# Reshaping a minibinder against a Vibrio acetyltransferase

A proline set within a helix, its nonpolar ring flanked by charged neighbors, marked the binding site on a putative acetyltransferase from Vibrio caribbeanicus. An 83-residue minibinder faced it with its first two helices.

Target sequence: MEIRHAERPDLPQITALFNYYIEHTNARFEEQAFSVESRKEWFNQFSNETKYQIVVACENDIVIGFACSQPYRGSKAFSETVETSIYINSDYKGRGLGKALYRHLFANIGKYKIHRALSGIALPNEASIALHEHFGFKKVGTFDEYAKKHGQYISSAWYEKTWKRD

Starting binder: SDDSEYYARAARERIRRAAERAERRGDPEGLVRVLRFLRELIALLGGGAVEIARRALEVLSRLASREVVERNAAPFRALIERP

A model of the two together, with the target as the first chain:
């Protein structure tokens, strides 16, 4: 099992992980699966030379999870803020992959100027909440029933990580 | 933009290797994991991914119970019956 920077050939498998969560959960709010083409612009945001990174966990040539830090919004005002996300193949849950992916991601991006990391967690999701708390995220609030997917209302808890200065 | 065939080929090669590794090890759980992943990917990758699924199911039928094989074959039935 290897954790590394994502490469272009990983994009179809990363897209498949998104689509699992789109089709089988409320962790993504899209009602239709992504095409690989539709994710290329999103993937091009990432580089191993900036605070915007994407890392994959691989086992036997299969991408079994990924974590990323992306721009929160397009405005320069948010240039020191990242939004983090993490997705694990459902067959590989319970193996500590979430901790391993986030450990690798935060080690990589910690050398860049980051003031805040934000993460939205669709509810219910106690595993994701525990993972984020483990990495020092704290709950800032809940958007109650603010999203609608297939006629169902979905809430998210929003979490914020601050960088310590020693 | 015109990279979709590149992405599809690269993903098919990686997944073929994973399936072949599980076959060599006689690992039915490894084949099931490949097949579950392929379910989400096959619409993105086209006919080459269907061939990988067909082979994996064939090998699985020799290594696992009829119930396991049928459960993992069901999502692919319409796709496998196509050229």
């Amino acid at each position: 099992m290897e954790i590394r920077h994502a490469e272009r050939p990983d994009l179809p498998q990363i897209t498949a992980l998104f689509n699992y969560y789109i089709e089988h959960t409320n962790a993504r709010f899209e009602e239709q699966a992504f095409s690989v083409e539709s994710r290329k612009e999103w993937f091009n945001q990432f580089s191993n030379e900036t605070k915007y990174q994407i890392v994959v966990a691989c086992e036997n040539d299969i991408v079994i999870g990924f974590a990323c830090s992306q721009p929160y919004r397009g405005s320069k005002a948010f240039s020191e803020t990242v939004e983090t996300s993490i997705y694990i193949n459902s067959d590989y849950k319970g193996r500590g992959l979430g901790k391993a992916l986030y450990r690798h991601l935060f080690a990589n991006i910690g050398k860049y100027k980051i003031h805040r990391a934000l993460s939205g967690i669709a509810l219910p999701n106690e595993a994701s909440i525990a993972l984020h708390e483990h990495f020092g995220f704290k709950k800032v609030g809940t958007f109650d029933e603010y999203a609608k997917k297939h006629g169902q209302y979905i809430s998210s808890a929003w979490y914020e990580k601050t960088w310590k200065r020693d | 933009s015109d990279d979709s065939e590149y992405y599809a080929r690269a993903a098919r090669e990686r997944i073929r290797r994973a399936a072949e590794r599980a076959e060599r090890r006689g690992d039915p759980e490894g084949l099931v994991r490949v097949l579950r992943f392929l379910r989400e990917l096959i619409a993105l990758l086209g006919g080459g991914a269907v061939e990988i699924a067909r082979r994996a199911l064939e090998v699985l039928s020799r290594l696992a119970s009829r119930e396991v094989v049928e459960r993992n074959a069901a999502p692919f039935r319409a796709l496998i019956e196509r050229p």

All structures were computed, and every effect on binding was judged from a model's assessment of the interface, not measured. Each variant was built on and compared with the incumbent, the best design so far. Residues belong to the binder unless labeled as the target's.

## 1. Ser1Asn/Arg36Gln

Once Ser1Asn/Arg36Gln was in the sequence, predicted affinity was lower. Terminal Ser1 had no steady contact, but Arg36 on helix 2 had formed a salt bridge with target Asp91. The variant could not be placed reliably, perhaps because neutral glutamine cannot sustain that bridge.

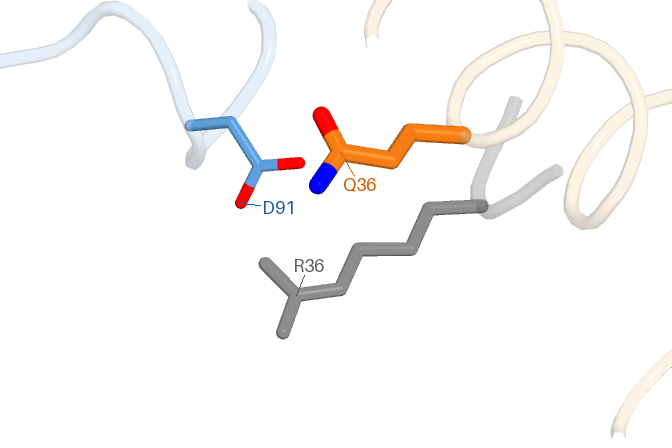
Arg36Gln near target Asp91, with the old side chain gray, the new one orange and the target blue. Only one of the repeated predictions is pictured each time, with dashes for its possible hydrogen bonds; only those that persist from model to model count as bonds in the text.

## 2. Asp3Gln/Ser4Asp/Ile15Tyr

Modeling suggested that Asp3Gln/Ser4Asp/Ile15Tyr loosened binding, leaving the pose uncertain. On helix 1, Asp3 had paired with target Lys40, Ser4 had grazed target Glu37, and Ile15 had brushed target Gln13 and Ile62. A lost salt bridge, repulsion between acids or tyrosine's bulk could each have contributed.

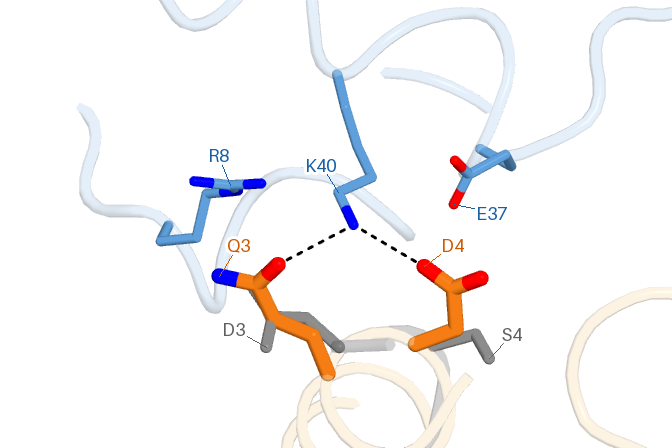
Asp3Gln/Ser4Asp with target Arg8, Glu37 and Lys40.

## 3. Arg21Leu/Glu40Ala

The prediction for Arg21Leu/Glu40Ala was a setback, without a dependable pose. Arg21 on helix 1 had bonded to the backbone of target Asn60 and paired with target Asp61, neither possible for leucine's side chain. Glu40 on helix 2 had rested against target Ala16 and Tyr20, which alanine might struggle to reach.

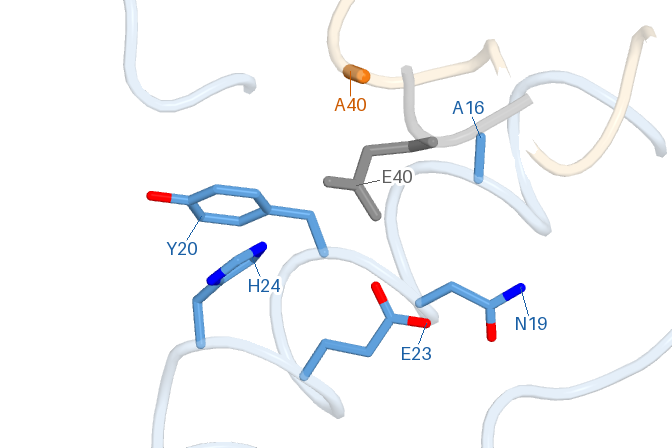
Glu40Ala with target Ala16, Tyr20 and Glu23.

## 4. Ala10Glu/Ile15Leu

With Ala10Glu/Ile15Leu in helix 1, predicted affinity was far higher, and the variant became the incumbent. Glu10 lay against target Pro9, as alanine had. Leu15 still brushed target Ile62 but no longer target Gln13. Elsewhere, Tyr6 met target Arg8 and Leu44 traded target Val36 for Pro12. These modest changes did not explain so large a gain.

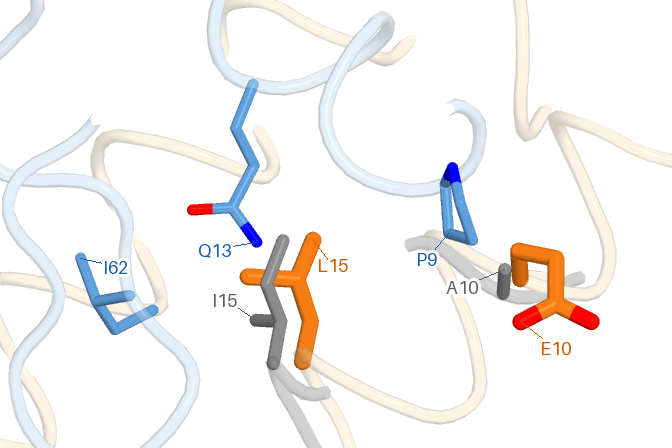
Ala10Glu/Ile15Leu with target Pro9, Gln13 and Ile62.

## 5. Arg21Glu/Leu41Gln

The model suggested that Arg21Glu/Leu41Gln greatly loosened binding, and no trustworthy pose emerged. Glutamate replaced the positive partner of target Asp61 with a like charge. Glutamine put a polar amide where Leu41, on helix 2, had covered nonpolar target Pro12 and Ala16. Either mismatch might have sufficed.

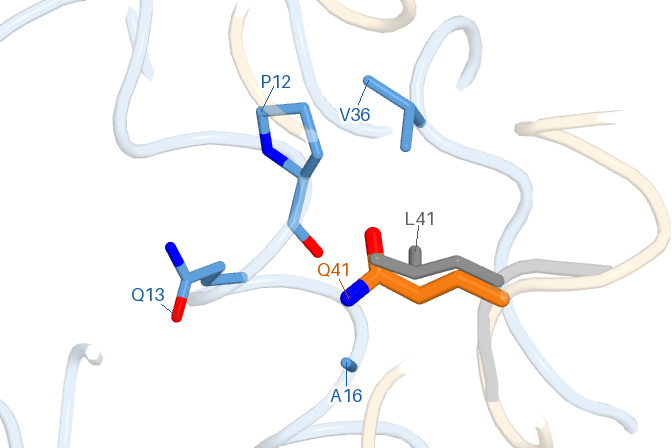
Leu41Gln with target Pro12, Gln13 and Ala16.

## 6. Arg33Lys/Phe37Asn

In summary, Arg33Lys/Phe37Asn was a large predicted setback, with the binder's placement unresolved. On helix 2, Arg33 had leaned on and hydrogen-bonded to target Tyr92, while Phe37 had covered target Gln13, Ala16 and Ile62. Lysine lacks arginine's flat, bond-rich tip, and asparagine probably offered too little nonpolar surface.

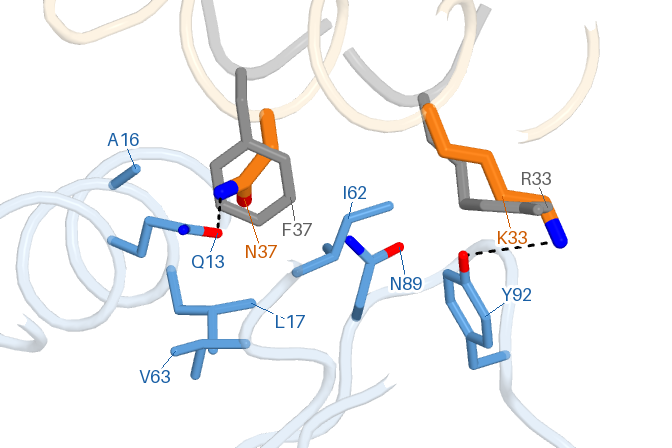
Arg33Lys/Phe37Asn with target Gln13, Ala16, Ile62 and Tyr92.

## 7. Gly30Ala/Leu45Ile

Once Gly30Ala/Leu45Ile was in helix 2, expected affinity was higher, and both substitutions were kept. Position 30 made no steady contact before or after, while Ile45 newly grazed target Pro12. Elsewhere, Arg33 met target Asp91 and Leu44 regained target Val36. Alanine favors helices more than glycine does, so the benefit may have been indirect.

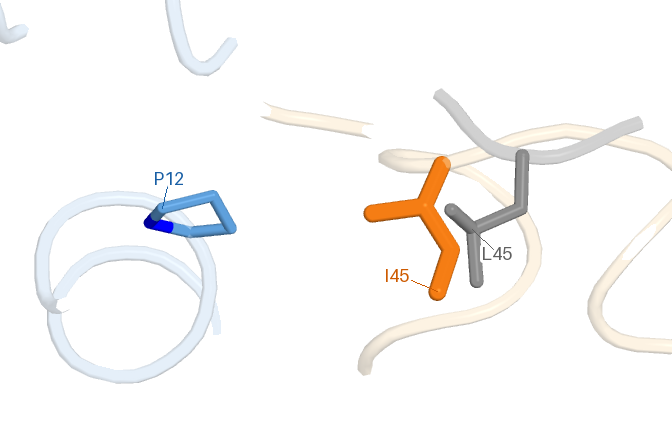
Leu45Ile with target Pro12.

## 8. Arg14Trp/Arg39Ser

Modeling indicated that Arg14Trp/Arg39Ser sharply weakened binding and left no convincing pose. Arg14 on helix 1 had touched target Pro9 and paired with target Asp10, despite the like charge of target Arg4 nearby. Arg39 on helix 2 had no steady contact, making the lost salt bridge the likelier cause.

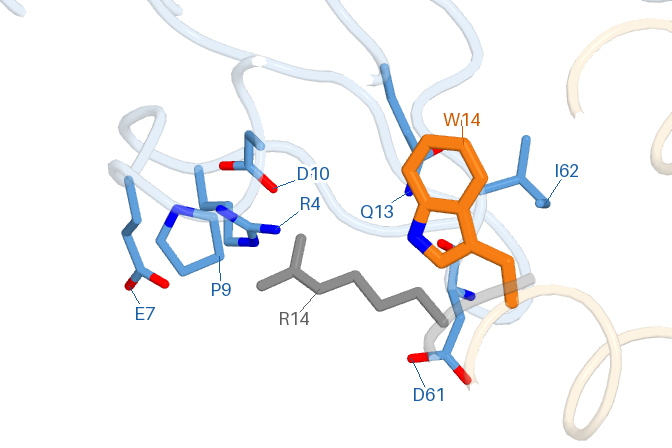
Arg14Trp laid onto the earlier design's pose, with target Arg4, Pro9 and Asp10.

## 9. Tyr7Trp/Phe37Met

The computed verdict on Tyr7Trp/Phe37Met was an improvement, giving a new incumbent. On helix 1, Trp7 kept tyrosine's packing against target Arg8, Leu11, Pro12, Val36 and Lys40, but hydrogen-bonded to target Glu37 instead of Arg8. Met37 retained target Gln13 and Ile62 while releasing target Ala16 and Leu17. The broader ring or the flexible methionine may have fitted better, but neither was tested alone.

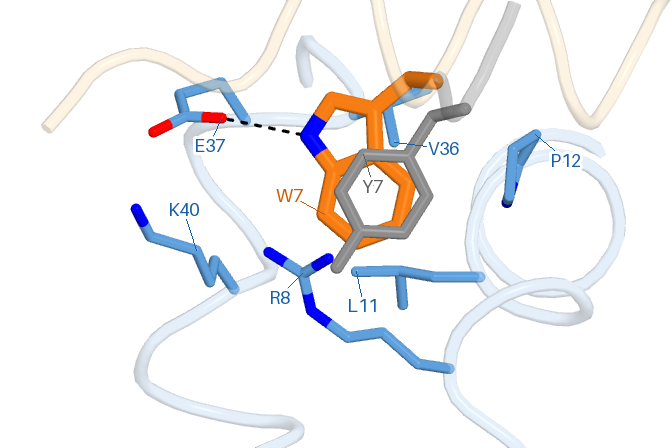
Tyr7Trp with target Arg8, Leu11, Pro12, Val36, Glu37 and Lys40.

## 10. Arg17Asn/Val34Met

With Arg17Asn/Val34Met in place, predicted affinity was much lower and the pose unreliable. Arg17 on helix 1 had formed a salt bridge with target Asp61, and Val34 on helix 2 had sat against target Ile62. Asparagine removed the charge, while the longer methionine may have crowded a snug contact.

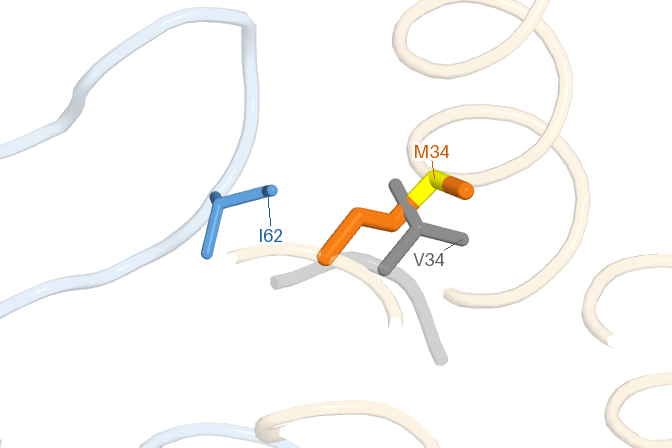
Val34Met with target Ile62.

## 11. Ser4Val/Ala18Ser/Ala43Ile

The modeled complex suggested that Ser4Val/Ala18Ser/Ala43Ile loosened binding. Val4 packed against target Val36 and Glu37, where serine had only grazed the latter. Ser18 on helix 1 exchanged alanine's contact with target Ile62 for one with target Asp61 and a hydrogen bond to the backbone of target Asn60. Position 43 on helix 2 still had no steady contact. The pose shifted, and the new contacts did not explain the decline.

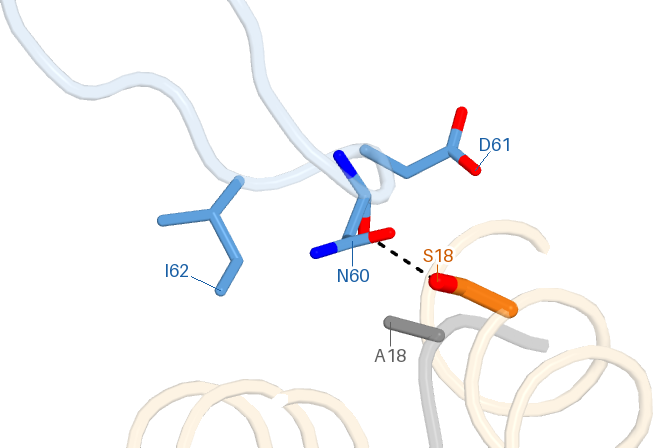
Ala18Ser with target Asn60, Asp61 and Ile62.

## 12. Tyr6Lys/Leu41Met

For Tyr6Lys/Leu41Met, the prediction was a major setback. Tyr6 on helix 1 had rested on target Arg8, whereas lysine found no steady partner, possibly through charge repulsion. Met41 kept target Pro12 but swapped target Ala16 for Gln13, suggesting that an unbranched chain filled leucine's space differently.

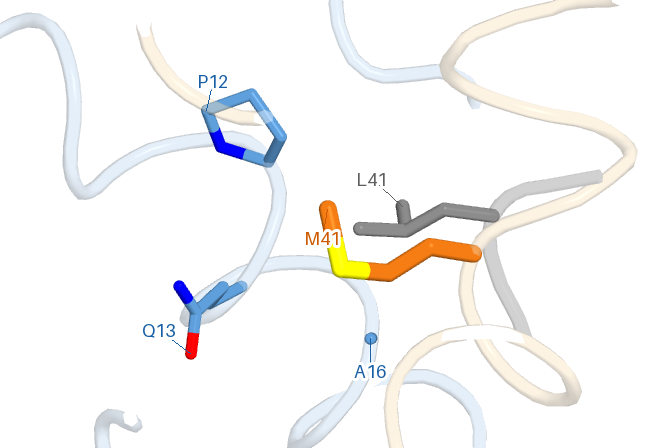
Leu41Met with target Pro12, Gln13 and Ala16.

## 13. Trp7Ile/Arg17Asn

Once Trp7Ile/Arg17Asn was in the sequence, predicted affinity was about the same, so the incumbent stayed. Of tryptophan's partners, Ile7 kept only target Arg8 and Pro12, and Asn17 lost the bridge to target Asp61. New hydrogen bonds from Ser4 to target Glu37 and Lys40 may have compensated. Tolerance of Arg17Asn here pointed to Val34Met as the likelier problem in variant 10.

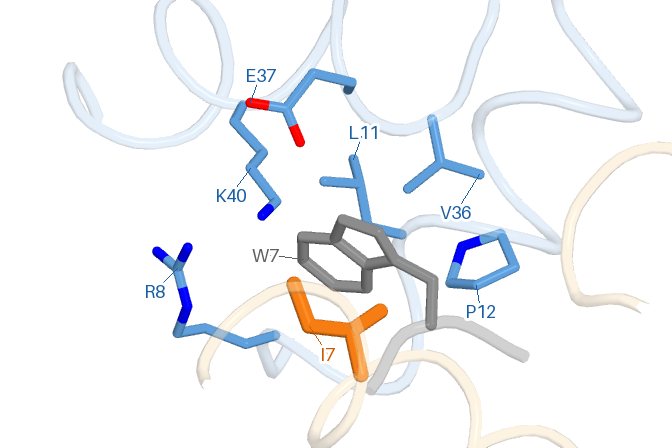
Trp7Ile with target Arg8, Pro12, Val36 and Lys40.

## 14. Tyr6Gly/Ala11Gly/Ala30Met

In the modeled complex, Tyr6Gly/Ala11Gly/Ala30Met loosened binding greatly. Gly6 lost target Arg8, and Gly11 merely brushed target Pro9 where alanine had sat on target Pro12. Met30 reached target Glu59 and Asn60, beyond alanine's faint touch on the latter. Two glycines may have both stripped away packing and destabilized helix 1.

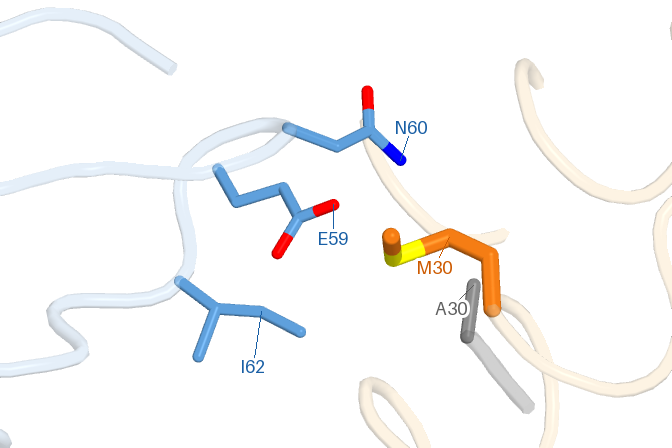
Ala30Met with target Glu59, Asn60 and Ile62.

## 15. Arg14Tyr/Leu41Val

Arg14Tyr/Leu41Val amounted to a large predicted setback, with no reliable placement. Tyrosine could not reproduce arginine's salt bridge to target Asp10. Valine, shorter than leucine and less suited to helices, may have fallen short of target Pro12 and Ala16.

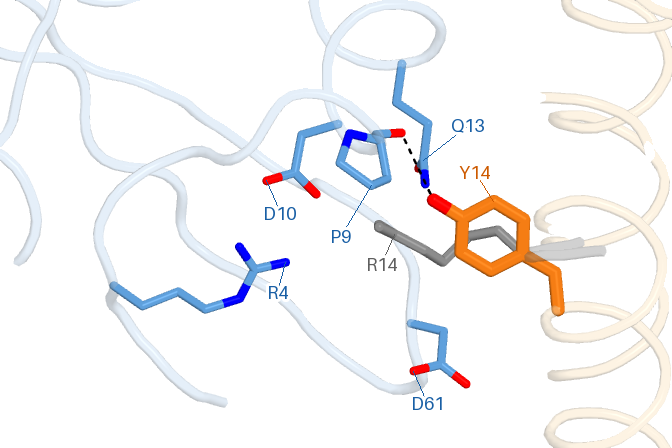
Arg14Tyr with target Arg4, Asp10 and Asp61.

## 16. Arg33Trp/Leu41Trp

With Arg33Trp/Leu41Trp installed, expected affinity was far lower and the pose undetermined. Arg33 had hydrogen-bonded to target Tyr92, and Leu41 had fitted against target Pro12 and Ala16. Large, rigid rings plausibly kept helix 2 from settling onto those surfaces.

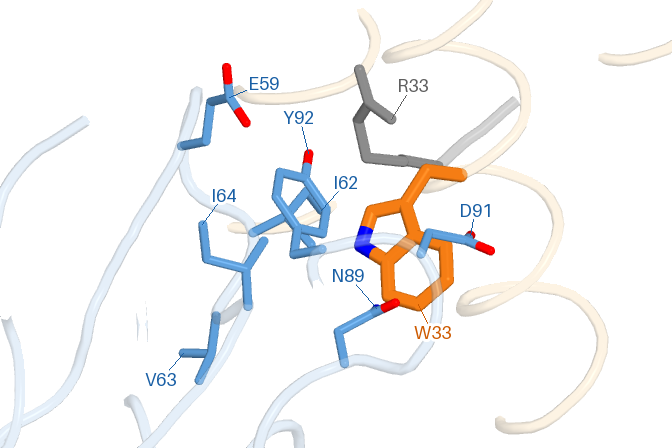
Arg33Trp laid onto the earlier design's pose, with target Asn89, Asp91 and Tyr92.

## 17. Ser4Val/Ala18Ser/Glu40Leu

The modeled complex suggested that Ser4Val/Ala18Ser/Glu40Leu tightened binding, and all three substitutions were carried forward. Val4 packed against target Val36, Glu37 and Lys40, and Ser18 again left target Ile62 for the backbone of target Asn60. Leu40 kept target Ala16, added target Tyr20 and removed a negative charge near target Glu23. Variant 11 shared the first two substitutions, so the difference lay in adding Glu40Leu, omitting Ala43Ile, or both.

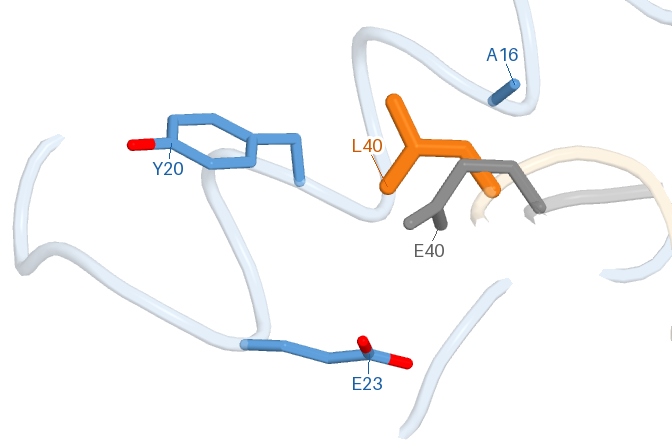
Glu40Leu with target Ala16, Tyr20 and Glu23.

## 18. Trp7Phe/Arg14Met

The computed verdict on Trp7Phe/Arg14Met was a severe setback. Phe7 retained target Arg8, Pro9 and Pro12 but lost target Leu11 and Lys40. Met14 still touched target Asp61 but could not pair with target Asp10. Since a smaller residue at position 7 had been tolerated in variant 13, losing arginine seemed the more probable cause.

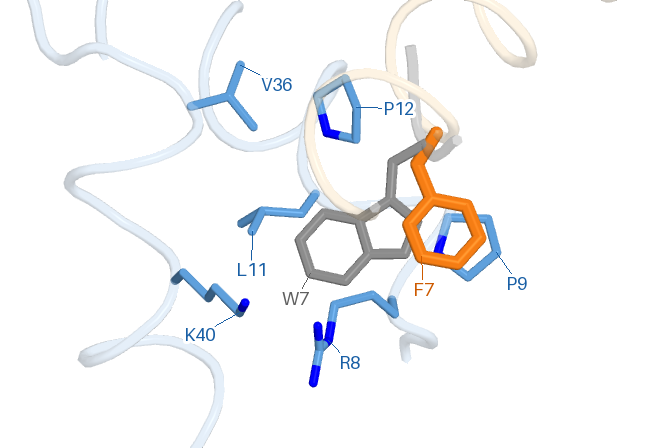
Trp7Phe with target Arg8, Pro9, Leu11, Pro12 and Lys40.

## The resulting design

Variant 17 was the best overall, with far better predicted binding than the start. It carried Ser4Val/Tyr7Trp/Ala10Glu/Ile15Leu/Ala18Ser/Gly30Ala/Phe37Met/Glu40Leu/Leu45Ile.

Final binder: SDDVEYWAREARERLRRSAERAERRGDPEALVRVLRMLRLLIALIGGGAVEIARRALEVLSRLASREVVERNAAPFRALIERP

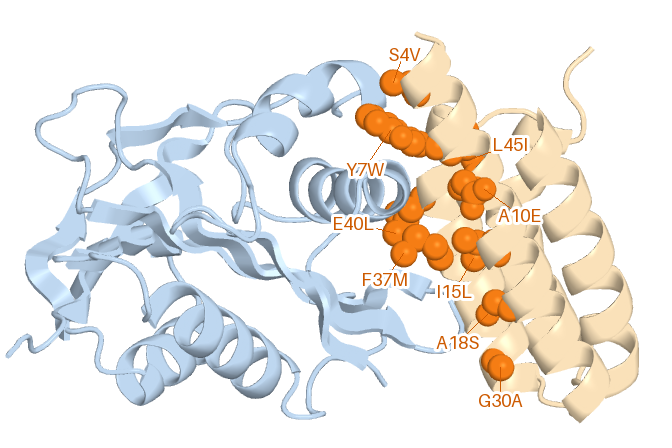
The whole final complex, target pale blue and binder pale orange, with side chains that differ from the start as orange spheres.

## What this target wanted

Substitutions always came in groups, so preferences at single positions remained inferences. The predictions favored nonpolar cover over the target helix bearing Pro12 and Ala16, supplied by binder Trp7, Ala11, Met37, Leu40, Leu41, Leu44 and Ile45. Leucine appeared especially suited to position 41, where variants with glutamine, methionine, valine or tryptophan all fared far worse. Position 7 seemed more forgiving.

Around that core, the predictions favored arginines: Arg14 facing target Asp10, Arg21 facing target Asp61, Arg33 on target Tyr92 and Arg36 facing target Asp91. Arg17 looked more dispensable. They also favored keeping aromatic Tyr6 and compact Val34, and avoiding glycines in helix 1, polar amides at positions 37 and 41, and uncharged replacements for Arg14.